# Reading the interface of a minibinder against a Pseudoclavibacter transcriptional regulator

The target was a transcriptional regulator from Pseudoclavibacter, possibly a single domain of it: MTTATTSRLEVMNRLGRAMADPSRSRILMRLLDGPDYPARLASDLGLTRQNVSNHLTCLRDCGIVVGTPEGRQTRYEIADPHLTQSLTTLVGVVLAVDEAAPCQDTSCPVPGCCEPGS

The starting design was a 94-residue minibinder: SKKEIEKLLEQFLAAYDKGASEKEILQALRKALRAVDNMELESEEDEEFLEEIMYEADDVFFMLVEKNPKLANRIDALIEAADAKFKKKKKARQ

Modelled complex:
Amino acid sequence: MTTATTSRLEVMNRLGRAMADPSRSRILMRLLDGPDYPARLASDLGLTRQNVSNHLTCLRDCGIVVGTPEGRQTRYEIADPHLTQSLTTLVGVVLAVDEAAPCQDTSCPVPGCCEPGS
Amino acid sequence: SKKEIEKLLEQFLAAYDKGASEKEILQALRKALRAVDNMELESEEDEEFLEEIMYEADDVFFMLVEKNPKLANRIDALIEAADAKFKKKKKARQ
Repeated sequence: MTTATTSRLEVMNRLGRAMADPSRSRILMRLLDGPDYPARLASDLGLTRQNVSNHLTCLRDCGIVVGTPEGRQTRYEIADPHLTQSLTTLVGVVLAVDEAAPCQDTSCPVPGCCEPGS
Repeated sequence: SKKEIEKLLEQFLAAYDKGASEKEILQALRKALRAVDNMELESEEDEEFLEEIMYEADDVFFMLVEKNPKLANRIDALIEAADAKFKKKKKARQ
């Protein structure tokens, strides 16, 4: 097992990339409620098995979740209690966005930033 | 019946556990899913039973997807077809 110190900037960037995908964010939000299993995640969230597998692999390889083998299942959970606490707080944030005024800045480098919610 | 479905699922899982040929594993899965497709949903308990059966089949997909993607994809296709029929039956019962 190799542990490497990841810079604060890299942690921030990894978390940003992890949350940029709506399906991956739904998986993360589900795991805030406790550990879960890939088959249940796929069923409960209406995601394909391939989609869930790809997202869990991404989250695991980035150090955000850990998987613990349990027979034919793997139990996934958020790796760090600090992250669980931070994400729980983050999901309560209200962004000051005027949904009736579409974003007009085509030069914005953030994918999907100007798209309406809902 | 539920007992028949459980028996067929266990035969599928046993074929996977012992490393049977891909043909044998897929045939065992087809038999189990055919029995699932034939079951009438008469109660919430029947729905919960079939959900658990489908979760167990899904577990094999998740075990294989990194090691043997071709077999995993074939298993996924069979499960997806059964899932679609199951969801249709659930919706019709409501």

The site on the target included helical stretches from Pro38 to Asp44 and from Arg49 to Arg60, along with Arg72 in a loop and Gln73 on a strand. The binder met it mainly with helix 3, flanked by helices 1 and 4.

Nothing was measured at the bench: all structures and effects on binding are computed predictions. Each candidate was made from, and compared with, the best design so far, called the template. Every swap was in the binder.

## 1. Phe62 to Ile

Phe62, on helix 3, nestled among the target's Pro38, Ala39, Arg49, Val52 and Ser53. For the swap to Ile, predicted binding was far lower, and the candidate was dropped.

The model could no longer place the binder reliably. Ile is hydrophobic too, but probably lacked the reach and flat surface to fill this pocket.

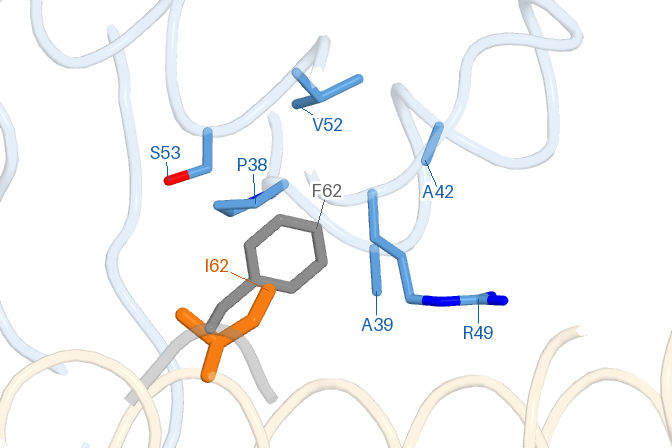
Phe62 to Ile, overlaid on the template's pose near Pro38, Ala39, Arg49, Val52 and Ser53, with the old side chain gray, the new one orange and target residues blue. Here and below, any dashes link polar atoms that lie close in one sampled model; some don't hold up in repeat predictions, and the text doesn't count them.

## 2. Glu40 to Pro and Tyr55 to Ile

The binder's Glu40 sat in a loop with no lasting target contact, while Tyr55, on helix 3, lay against the target's Ala39 and Ser43. With both swaps made, predicted binding went up, and this candidate became the template.

Ile55 kept those neighbours and added the target's Arg40, which also formed a salt bridge with the binder's Glu52. Binder Tyr16 settled against target Arg72, while binder Glu66 lost its hydrogen bond to target Thr57. Pro40 still had no partner. A compact Ile may have fitted better, or Pro may have stiffened the loop; this candidate could not separate the two.

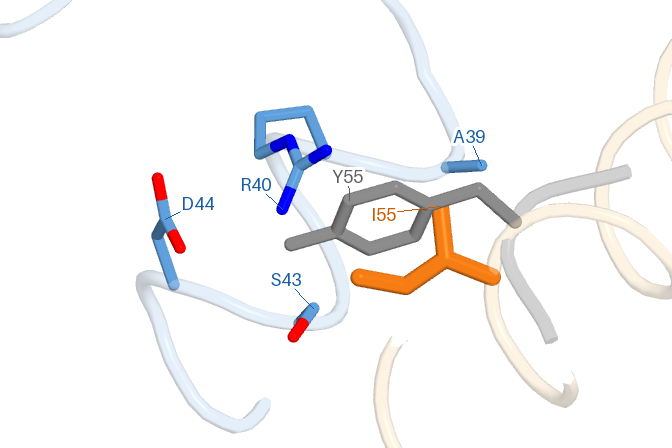
Tyr55 to Ile beside the target's Ala39, Arg40, Ser43 and Asp44.

## 3. Leu13 to Met and Val65 to Phe

Leu13, on helix 1, touched the target's Arg72, and Val65, on helix 3, touched its Ser53. The predicted affinity of the Met and Phe pair trailed far behind the template's.

Met13 still met Arg72, and Phe65 reached the target's Gln50 as well as Ser53. Binder Glu10 paired with Arg72 and Glu66 regained its hydrogen bond, but Tyr16 left Arg72 and Ile55 left the target's Arg40. The bulky ring may have shifted the binder, though neither swap was tested alone.

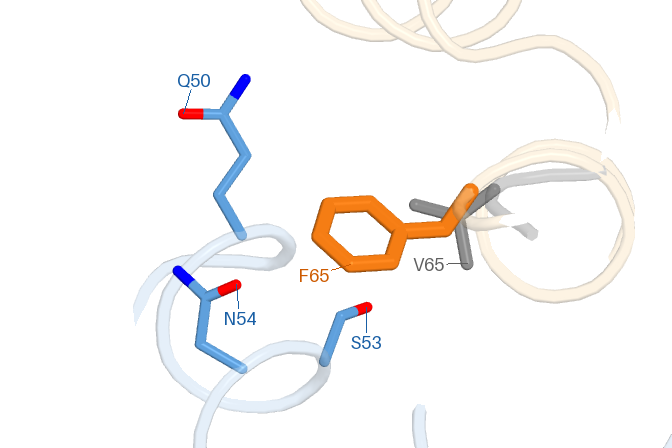
Val65 to Phe beside the target's Gln50, Ser53 and Asn54.

## 4. Asp17 to Asn

Asp17, on helix 1, lay against the target's Arg72 and formed a salt bridge with it. The sequence containing Asn was predicted to bind far more loosely.

Asn17 held no stable contact, and binder Tyr16 also lost Arg72. Since Asn is nearly the same size as Asp, the missing negative charge was the likely cause.

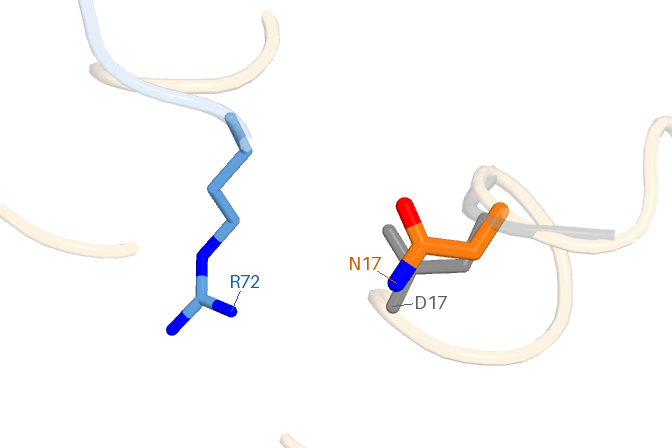
Asp17 to Asn beside the target's Arg72.

## 5. Glu52 to Ile

The binder's Glu52, on helix 3, formed a salt bridge with the target's Arg40. For Ile at this position, modelled binding was much lower.

Ile52 found no partner, binder Ile55 lost Arg40, and Tyr16 lost the target's Arg72. The acid may have held the flexible Arg40 where Ile55 could lean on it, something a hydrocarbon side chain would do poorly.

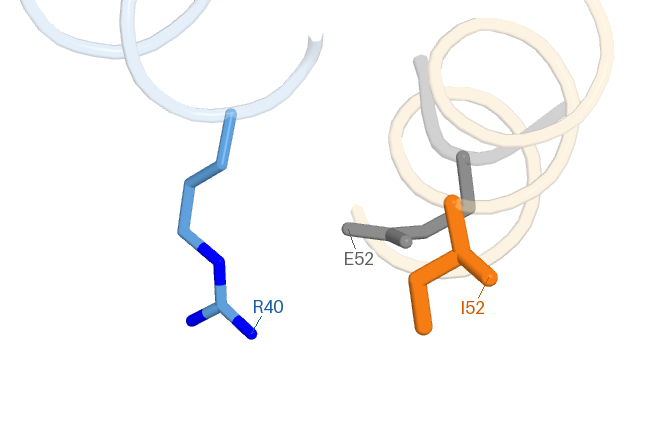
Glu52 to Ile beside the target's Arg40.

## 6. Ile55 to Phe

Ile55 rested against the target's Ala39, Arg40 and Ser43. When it was swapped to Phe, predicted binding went down.

Phe55 touched the same residues, so the contacts alone did not explain the loss. Together with the earlier replacement of Tyr, the result suggested that this patch suited a compact aliphatic side chain better than a ring.

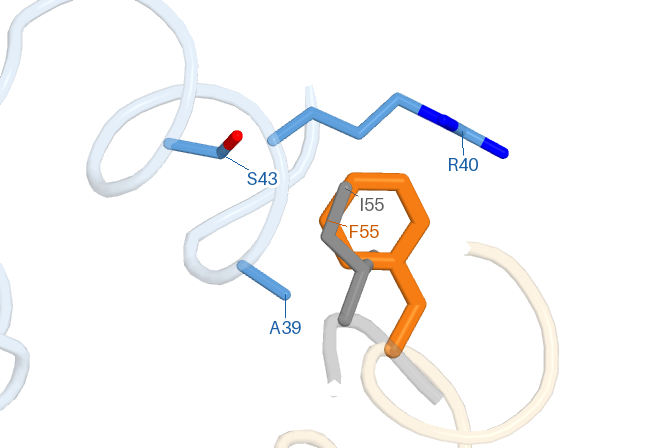
Ile55 to Phe beside the target's Ala39, Arg40 and Ser43.

## 7. Leu13 to Ala and Met63 to Leu

Leu13 touched the target's Arg72, and Met63, on helix 3, touched both Arg72 and Gln73. The computed affinity with Ala and Leu in their places roughly equalled the template's, and the template was kept.

Ala13 still reached Arg72, but Leu63 only grazed it. Binder Tyr16 lost Arg72, while Glu10 gained a salt bridge to it. The new charge pair may have offset the thinner packing.

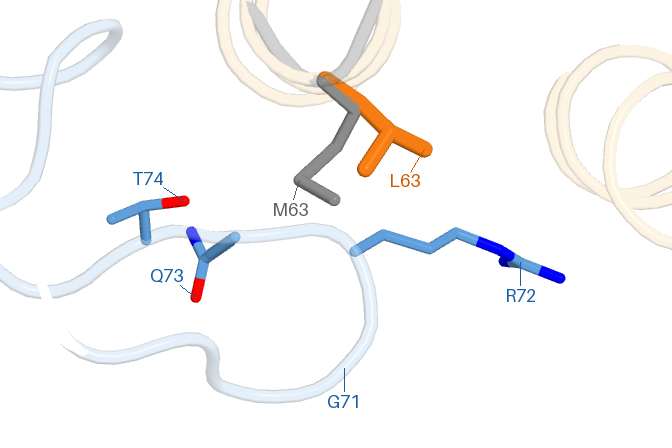
Met63 to Leu beside the target's Gly71, Arg72, Gln73 and Thr74.

## 8. Glu66 to Arg

Glu66, on helix 3, formed a salt bridge with the target's Arg60. The candidate carrying Arg was predicted to bind much more loosely.

Arg66 put a positive charge next to Arg60. Turning an attraction into a repulsion probably accounted for the size of the loss.

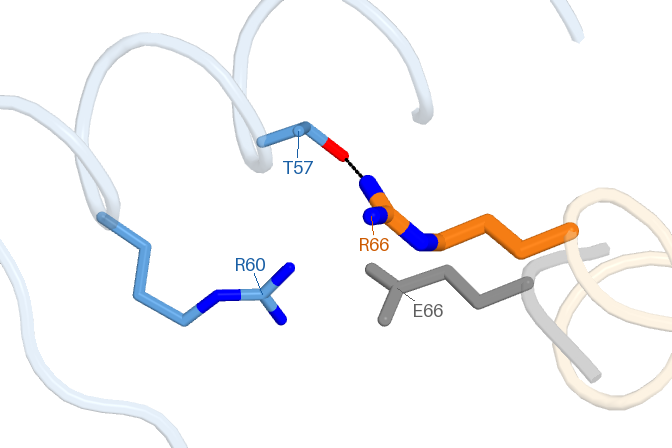
Glu66 to Arg beside the target's Thr57 and Arg60.

## 9. Asp76 to His

Asp76, on helix 4, formed a salt bridge with the target's Arg49. For the swap to His, predicted binding was far lower.

No trustworthy binding arrangement emerged, so the new contacts could not be read. His is bulkier and usually neutral, and probably could not replace a small carboxylate beside this arginine.

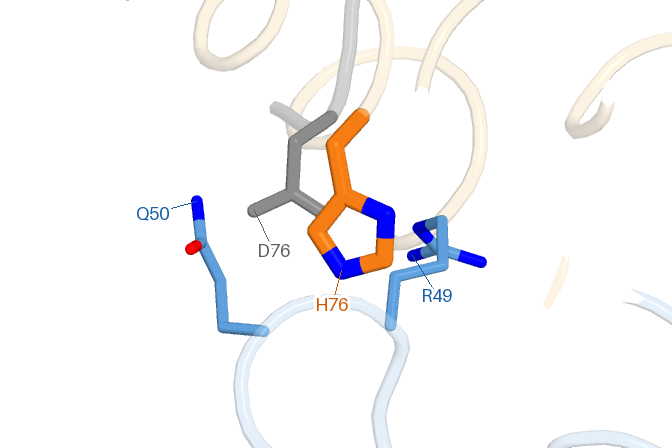
Asp76 to His, overlaid on the template's pose near the target's Arg49 and Gln50.

## 10. Val65 to Thr

Val65 leaned on the target's Ser53. With Thr in its place, predicted binding stayed about level, and the template stood.

Thr65 formed a hydrogen bond with Ser53. Thr is shaped much like Val, and the new bond may only have repaid the cost of taking its hydroxyl away from water.

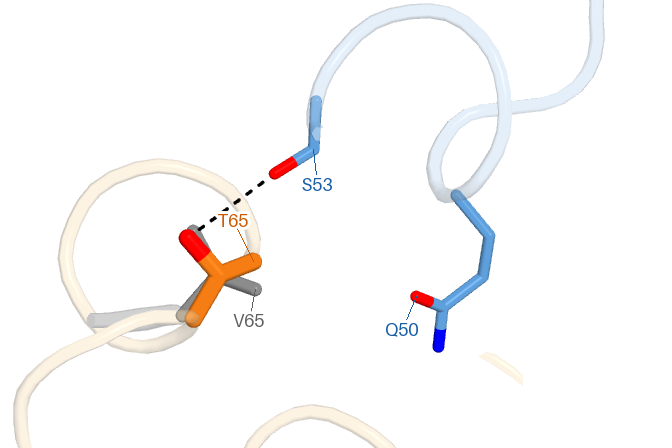
Val65 to Thr beside the target's Gln50 and Ser53.

## 11. Tyr16 to Asp

Tyr16, on helix 1, lay against the target's Arg72. The expected affinity with Asp trailed the template's.

Asp16 made no lasting contact, binder Ile55 lost the target's Arg40, and binder Asp83 lost its salt bridge to Arg49. The short acid apparently could not reach Arg72 as the ring had: an opposite charge needs the right geometry to help.

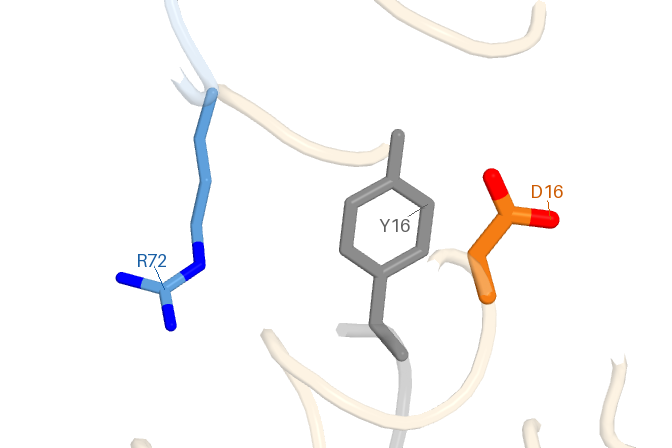
Tyr16 to Asp beside the target's Arg72.

## 12. Asp76 to Asn

Asp76 was paired with the target's Arg49 in a salt bridge. The sequence containing Asn was predicted to bind more loosely, though the loss was smaller than with His.

Asn76 kept a hydrogen bond to Arg49. Comparing the two swaps suggested that Asp's shape preserved part of the interaction, while its charge supplied the rest.

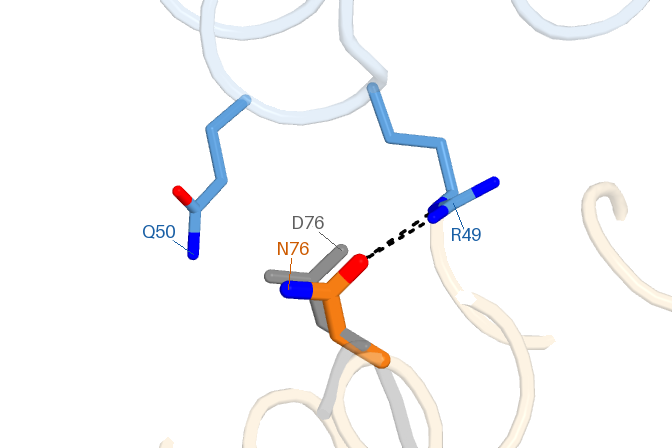
Asp76 to Asn beside the target's Arg49 and Gln50.

## 13. Val65 to Ser

Val65 offered the target's Ser53 a small nonpolar surface. For the swap to Ser, modelled binding was essentially steady, so Val stayed.

Ser65 formed a hydrogen bond with Ser53, and binder Glu66 regained its bond to the target's Thr57. As with Thr, added hydrogen bonding brought no clear gain. Small side chains seemed acceptable here, polar or not.

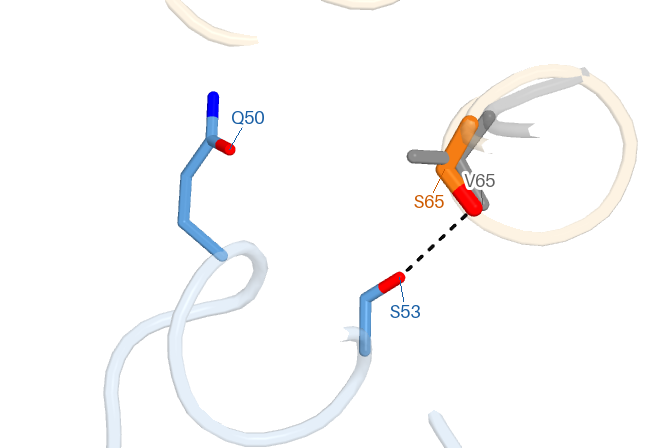
Val65 to Ser beside the target's Gln50 and Ser53.

## 14. Leu13 to Lys

Leu13 sat against the target's Arg72. When it was swapped to Lys, predicted binding went down.

Lys13 still touched Arg72 but brought a like charge close to it. Binder Glu10 paired with Arg72 and Tyr16 lost contact. Those same shifts had accompanied Ala13 without a net loss, which pointed to repulsion as the likely problem.

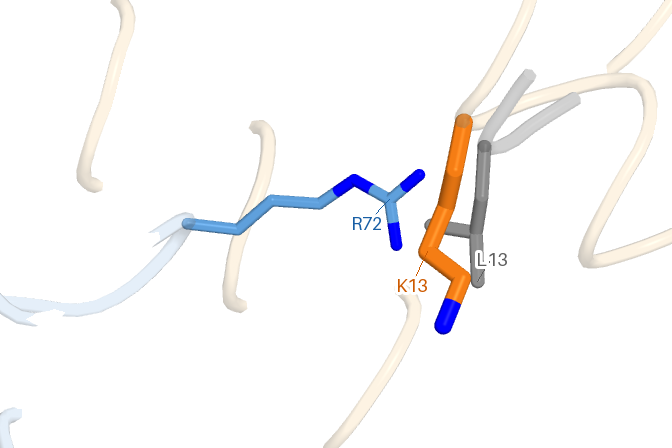
Leu13 to Lys beside the target's Arg72.

## 15. Glu51 to Lys

Glu51, on helix 3, had no lasting contact with the target. The predicted affinity conferred by Lys exceeded the template's, and this candidate became the new template.

Lys51 formed a salt bridge with the target's Asp44. Unlike the positive charges tried at 13 and 66, this one found an acidic partner and gave up no existing contact, which probably explained the gain.

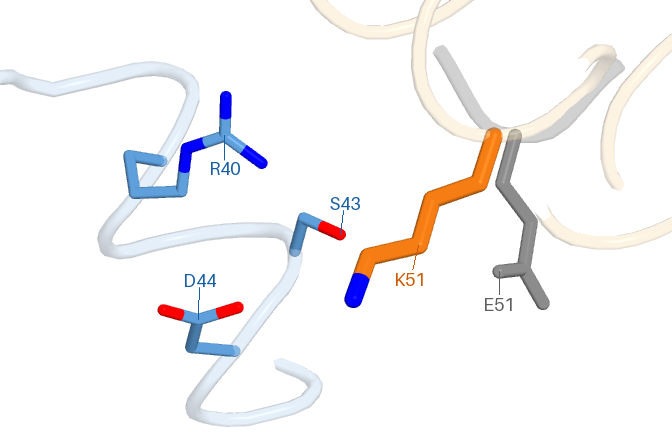
Glu51 to Lys beside the target's Arg40, Ser43 and Asp44.

## 16. Ile79 to Leu

Ile79, on helix 4, rested against the target's Arg49. The sequence containing Leu was predicted to bind more tightly, and it became the template.

Leu79 touched the same arginine, so the contacts offered no explanation. Leu may have fitted it more closely, or steadied helix 4, since it favors helices more than Ile does.

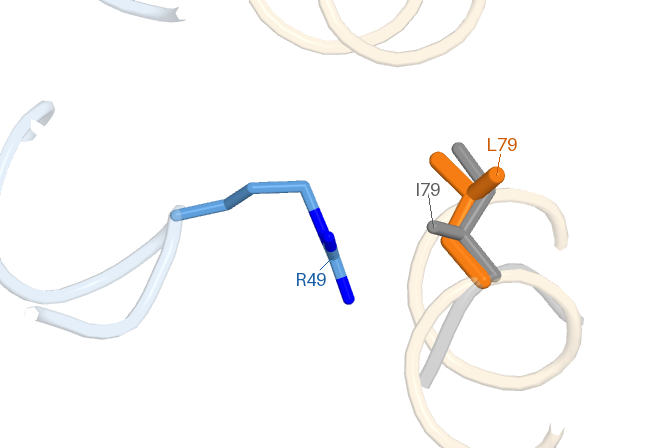
Ile79 to Leu beside the target's Arg49.

## The final design

The best design overall was candidate 16: SKKEIEKLLEQFLAAYDKGASEKEILQALRKALRAVDNMPLESEEDEEFLKEIMIEADDVFFMLVEKNPKLANRIDALLEAADAKFKKKKKARQ

It carried Glu40 to Pro, Glu51 to Lys, Tyr55 to Ile and Ile79 to Leu. Its predicted binding was far better than the starting design's, and its interface was modelled with confidence, although Lys51 lay near the like charge of the target's Arg40.

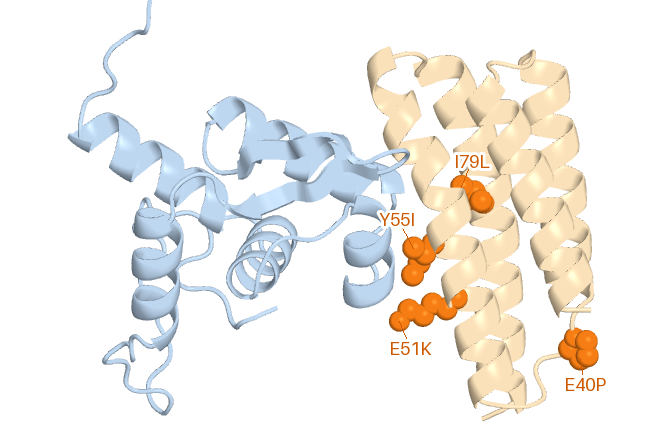
The final complex, with the target pale blue, the binder pale orange and the side chains that differ from the start as orange spheres.

## What this target wants from a binder

The predictions favored a nonpolar centre surrounded by acids aimed at the target's arginines. At that centre, they favored binder Phe62 in the pocket by target Pro38, Ala39 and Val52, with a compact Ile55 nearby and Leu79 against target Arg49.

The favored acids were binder Asp17 for target Arg72, Glu52 for Arg40, Glu66 for Arg60 and Asp76 for Arg49. Binder Asp58 and Asp83 also paired with Arg49, but were never swapped. The one favored addition of positive charge was binder Lys51, facing target Asp44.

Elsewhere on the binder, the predictions preferred Tyr to Asp at 16 and accepted Val, Thr or Ser at 65. They argued against neutralizing the tested acids that paired with arginines, placing positive charge at 13 or 66, shrinking Phe62 to Ile, or putting a ring at 55. Bulk at 65 remained suspect, but was never tested alone.